The target is an L,D-transpeptidase from Actinomycetes.

Target sequence: MSAEPDGPATGRLTNPQSSGAPLVFRVVDQRDGWVRVQLAQRPNGSTGWVPDTAVSLSTTDYAIVVTEATNTLDLYRAGDVVDSYPVATGTGGTPTPTGRFALTELLAPTNSGYGPYAYGTTAFSDVLNSFGGGAGQIGLHGTDDASSIGADASHGCIRMRNADISALAGRLPLGTPFQVR

Starting binder: MFEDPLLELMFAFAERDRDAFLEILAEIKKNHPKLYKRVKKMLKEGGSGFFFVEAKNKDELEIYN

Every structure and effect we discuss is a computational prediction about the binding interface, not a measurement.

## Phe50Gly and Tyr64Asn

If we apply Phe50Gly and Tyr64Asn to the starting binder, our first template, predicted binding stays about flat. Gly50 gives up packing on the target's Tyr62, Ala63 and Pro177. Asn64 leaves target Pro8, Ala9 and Pro51 but reaches Pro5. Both keep their backbone hydrogen bonds, to target Thr60 and Trp49 respectively, so strand pairing may matter more here than the rings. We keep the template.

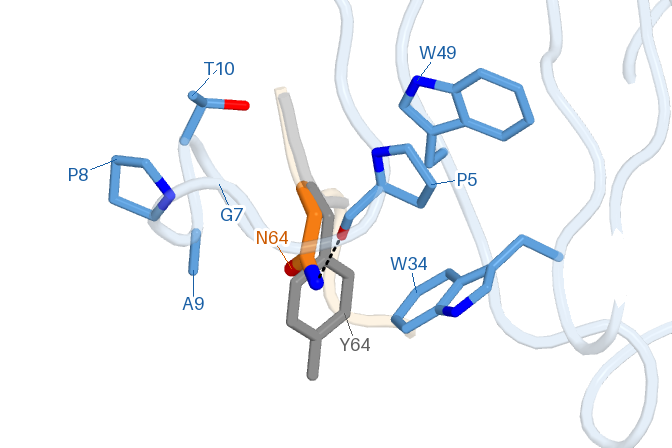
Tyr64Asn near target Pro5, Trp34 and Trp49, with the old side chain gray, the new one orange and the target blue. Only one of the repeated predictions is pictured each time, with dashes for its possible hydrogen bonds; the description keeps to bonds found in a majority of the models.

## Met10Phe and Ala55Pro

The binder with Met10Phe and Ala55Pro is a stronger predicted hit. In the first helix, Met10 only grazes target Gly79, whereas Phe10 rests against Ala63, Tyr76 and Gly79. Pro55 loses backbone hydrogen bonds to target Asn15 and Leu23 but still touches both. Fuller packing or a stiffer strand could explain the gain. This mutant becomes the template.

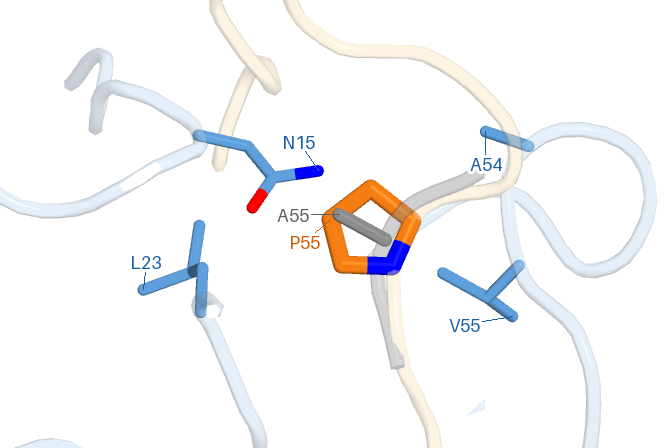
Ala55Pro beside target Asn15 and Leu23.

## Asp4Glu and Ile63Leu

With Asp4Glu and Ile63Leu, modelled engagement of the target wanes. Glu4 preserves the salt bridge to target Arg26. Leu63, on the second strand, keeps its backbone bonds but loses target Leu13 and Gly48. Moving the side chain's branch point may spoil the fit, though neither change is tested alone. We drop both.

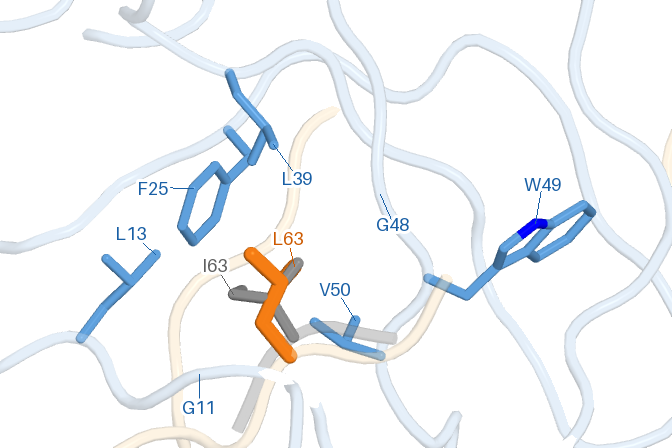
Ile63Leu among target Gly11, Leu13, Leu39 and Gly48.

## Arg38Lys and Phe51Tyr

If the binder undergoes Arg38Lys and Phe51Tyr, we expect its complex to form far less readily. Arg38, in the third helix, hydrogen-bonds to target Gln30 and lies against Leu57; the shorter lysine does neither. Tyr51 retains the old ring's contacts and adds target Gln30. The lost arginine is a plausible cause, but so is a hydroxyl in a largely hydrophobic site. The template stands.

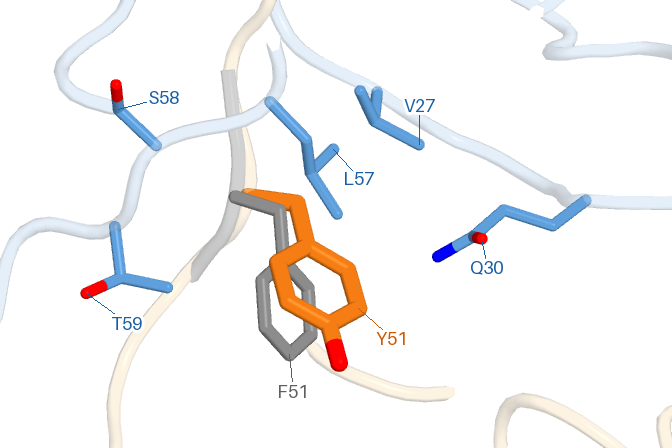
Phe51Tyr near target Val27, Gln30, Leu57 and Thr59.

## Ile63Val

Apply Ile63Val, and computed binding holds roughly level. Valine loses side-chain contact with target Gly11 but keeps Leu13, Leu39, Gly48 and the backbone bonds. Unlike leucine, it shares isoleucine's beta branch, which suits a strand and may help preserve the Leu13 contact. Ile63 stays.

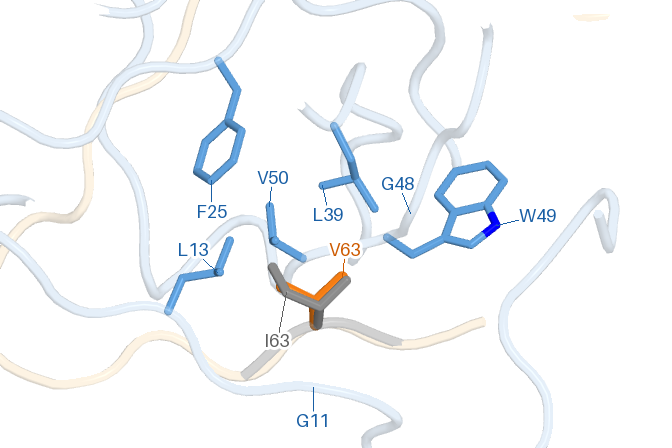
Ile63Val among target Leu13, Leu39 and Gly48.

## Leu7Glu and Phe52Asp

The binder with Leu7Glu and Phe52Asp is a far weaker predicted hit. In the template, Leu7 leans on target Arg100, while Phe52, on the first strand, covers Val24, Ser58, Thr59, Thr60, Pro173 and Gly175. The mutant cannot be placed reliably, so we have no new contacts to read. Burying a negative charge at either site could be costly. Neither change is kept.

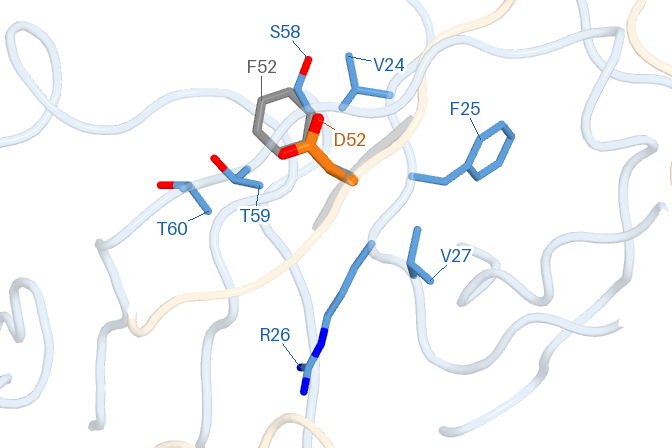
Phe52Asp near target Val24, Ser58 and Thr60, in an uncertain placement.

## Phe51Met and Phe52Asn

With Phe51Met and Phe52Asn, predicted engagement persists almost unchanged. Met51 still lies against target Val27 and Leu57, trading Thr59 for Gln30. Asn52 sheds most of the ring's packing but keeps its backbone bond to target Ser58. Apparently neither ring is essential, though new bonds elsewhere, including one from binder Ser48 to target Asp61, may compensate. We keep the template.

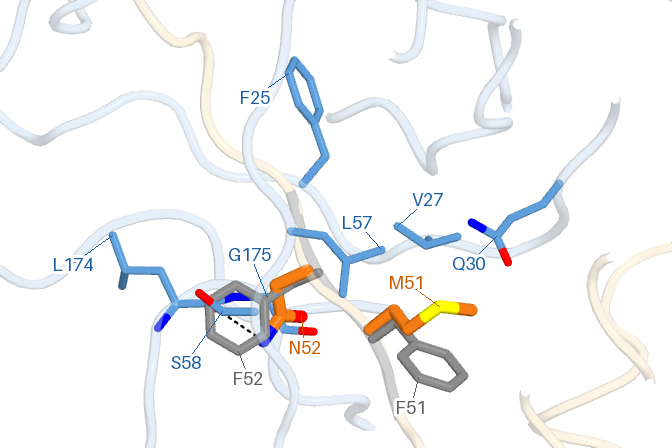
Phe52Asn and Phe51Met near target Val27, Gln30, Leu57, Ser58 and Gly175.

## Glu8Asp

If the binder undergoes Glu8Asp, its complex is predicted to form more readily. Both acids reach from the first helix to form a salt bridge with target Arg100; the shorter one may do so with less flexibility to lose. Binder Phe2 also gains target Val28, Gln38 and Gly45, but these contacts do not persist in later models, so the cause is uncertain. Asp8 joins the template.

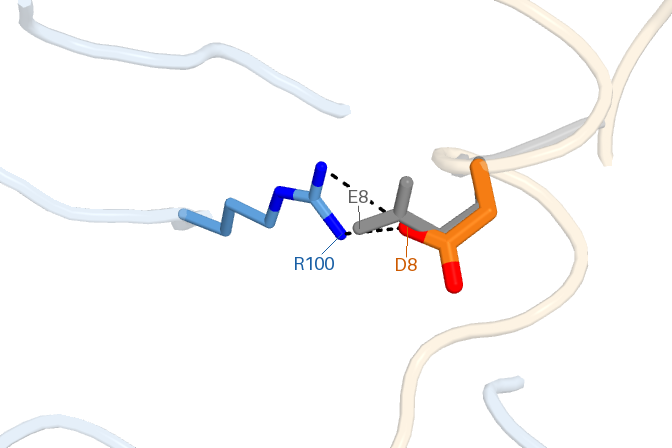
Glu8Asp facing target Arg100.

## Phe10Met and Ser48Leu

When we apply Phe10Met and Ser48Leu, predicted binding goes up. The restored methionine now touches target Ala63 and Tyr76, though it loses Gly79. Leu48, in the loop before the first strand, meets target Ala78 as serine did, but with more hydrophobic surface. That may help, although we cannot separate the changes. Both enter the template.

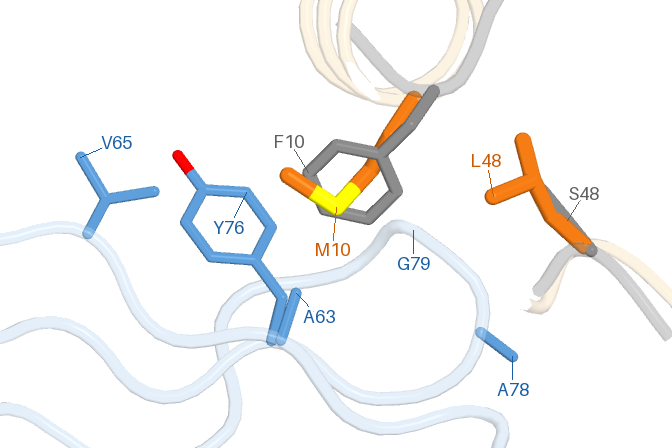
Phe10Met and Ser48Leu near target Ala63, Tyr76 and Ala78.

## Phe52Gln

The binder with Phe52Gln is a comparable predicted hit. Glutamine loses target Thr60, Pro173 and Gly175, but adds hydrogen bonds to Ser58 and the backbone of Thr59. Polar bonding seems to make up for lost packing. Phe52 stays.

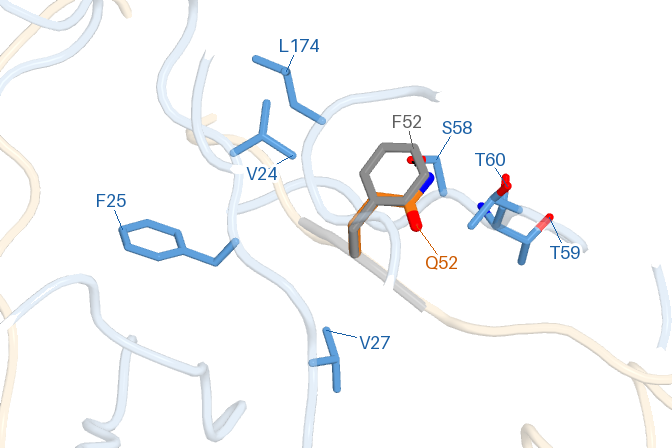
Phe52Gln beside target Val24, Ser58 and Thr59.

## Asn65Phe

With Asn65Phe, computed engagement remains much the same. The terminal asparagine hydrogen-bonds to target Asp6 and Thr10. Phenylalanine instead bonds to the backbone of Ala9 and spreads onto Leu39 and Gly48, while binder Glu62 loses its salt bridge to target Arg12. Gains and losses may cancel, and the template stands.

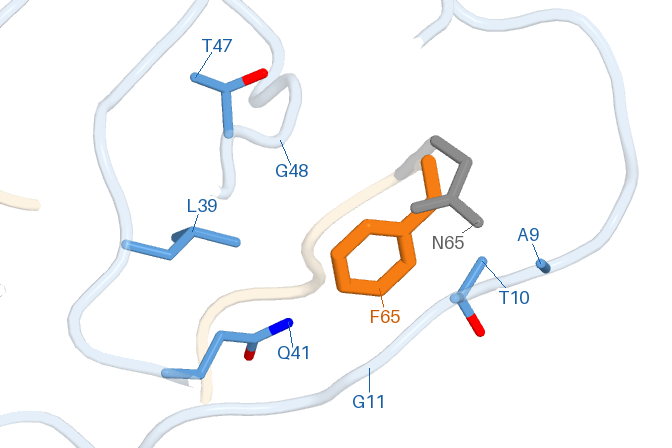
Asn65Phe near target Ala9, Thr10, Leu39 and Gly48.

## Asn65Gln

If the binder undergoes Asn65Gln, we expect its complex to form about as readily. Glutamine still touches target Thr10 but exchanges the old hydrogen bonds for one to the backbone of Thr47. This chain end seems able to settle in several ways. We keep Asn65.

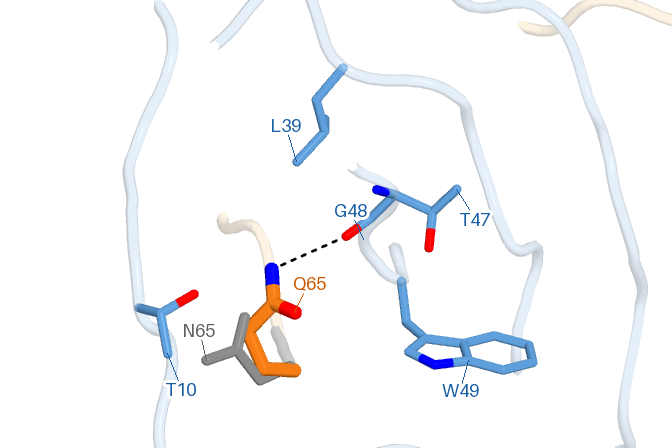
Asn65Gln beside target Thr10 and Thr47.

## Phe50Trp and Glu54Lys

Apply Phe50Trp and Glu54Lys, and modelled binding falls sharply. Trp50 leaves target Tyr62 and extends toward Thr60 and Asp61. Lys54 keeps its backbone bond to target Ser56 and adds contact with Val24. These contacts do not explain so large a drop; either the bulkier ring or the reversed charge could be responsible. We discard both.

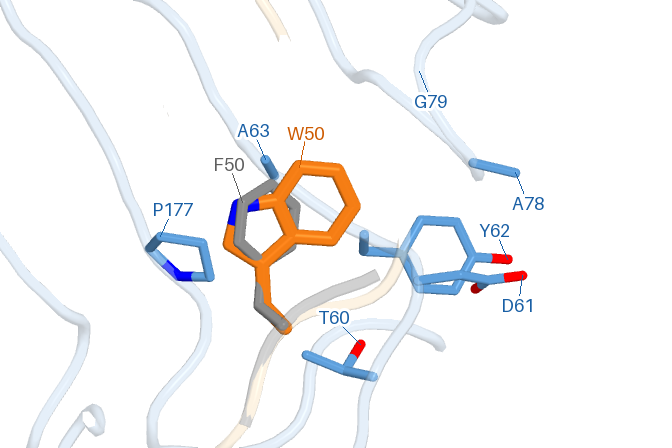
Phe50Trp among target Thr60, Asp61, Ala63 and Pro177.

## Met10Leu and Asn65Gln

The binder with Met10Leu and Asn65Gln is predicted to be on a par with the template. Leu10 keeps target Tyr76 and trades Ala63 for Gly79, while Gln65 again reaches Thr47. Since Gln65 alone makes little difference, leucine looks like another acceptable hydrophobic residue at position 10. Neither is adopted.

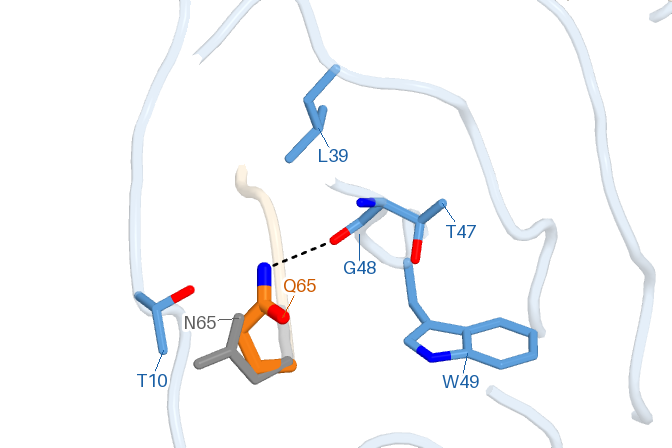
Asn65Gln, here accompanying Met10Leu, near target Thr10 and Thr47.

## Phe52His and Lys58Arg

With Phe52His and Lys58Arg, predicted engagement holds about steady. Histidine reproduces phenylalanine's contacts, presumably because it too offers a flat ring. In the loop between the binder's strands, Lys58 only brushes target Asn15, while Arg58 rests on Pro16, with no evident benefit. The template stays.

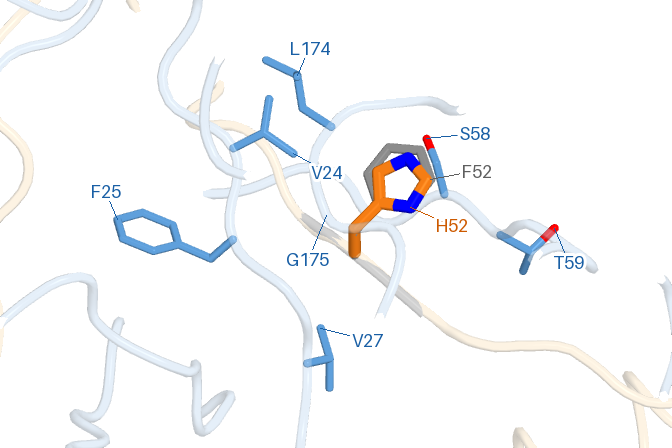
Phe52His near target Val24, Ser58, Thr59 and Gly175.

## Glu62Asp and Ile63Pro

If the binder undergoes Glu62Asp and Ile63Pro, its complex is predicted to form much less readily. Asp62 loses the salt bridge to target Arg12. Pro63 loses the backbone bonds to target Thr10 and Gly11 and the packing on Leu13 and Leu39, and neighboring Tyr64 comes away from target Trp49. Proline has no amide hydrogen to donate, so it probably disrupts strand pairing, though Asp62 may contribute. We drop both.

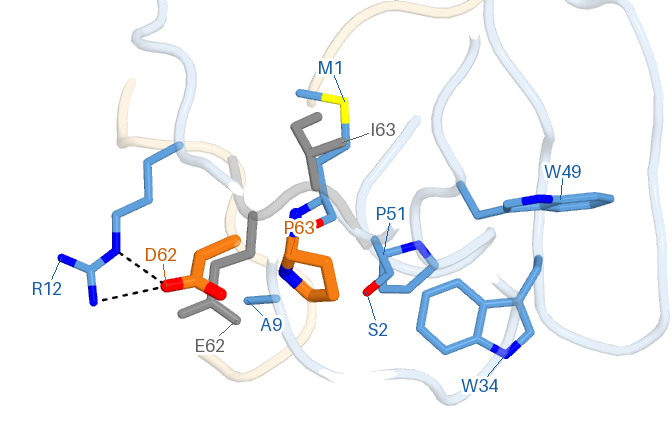
Ile63Pro and Glu62Asp near target Ala9, Arg12 and Trp49, with the old binder laid onto the new pose.

## What the target wants

The best design carries Glu8Asp, Ser48Leu and Ala55Pro, with position 10 back at methionine. Its modelled interface is confident, and its predicted binding is far better than the starting binder's.

Final binder: MFEDPLLDLMFAFAERDRDAFLEILAEIKKNHPKLYKRVKKMLKEGGLGFFFVEPKNKDELEIYN

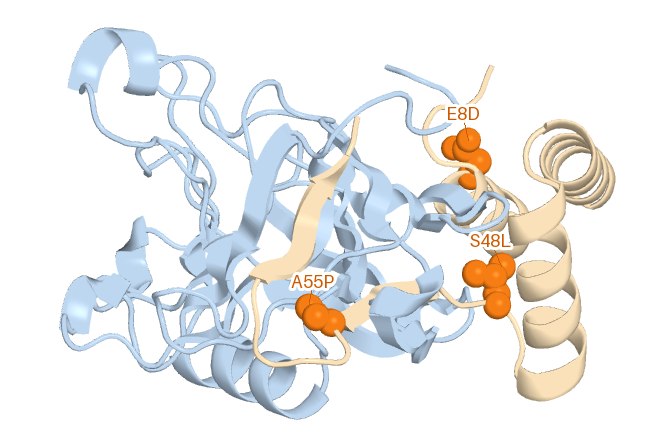
The whole final complex, with the target pale blue, the binder pale orange and side chains that differ from the start as orange spheres.

The predictions favor a binder that pairs backbone to backbone with the target. Binder positions 50 to 54 bond to target Phe25, Val27, Ser56, Ser58 and Thr60, and positions 61 to 64 to Thr10, Gly11, Leu13 and Trp49. Along these strands, the models favor beta-branched isoleucine or valine at 63 and accept phenylalanine or methionine at 51. Position 52 takes a ring or a neutral polar side chain, and the rings at 50 and 64 appear dispensable. Proline is accommodated at 55, where the first strand ends, and position 65 is permissive.

Beyond the strands, the favored design places aspartates at 4 and 8 against target Arg26 and Arg100, hydrophobic residues at 7, 10 and 48, and Arg38 against target Gln30.

The predictions caution most against proline at 63, acids at 7 and 52, lysine at 38 or 54, tyrosine at 51 and tryptophan at 50, and less strongly against leucine at 63. Each appears only alongside another change, so its individual cost remains uncertain.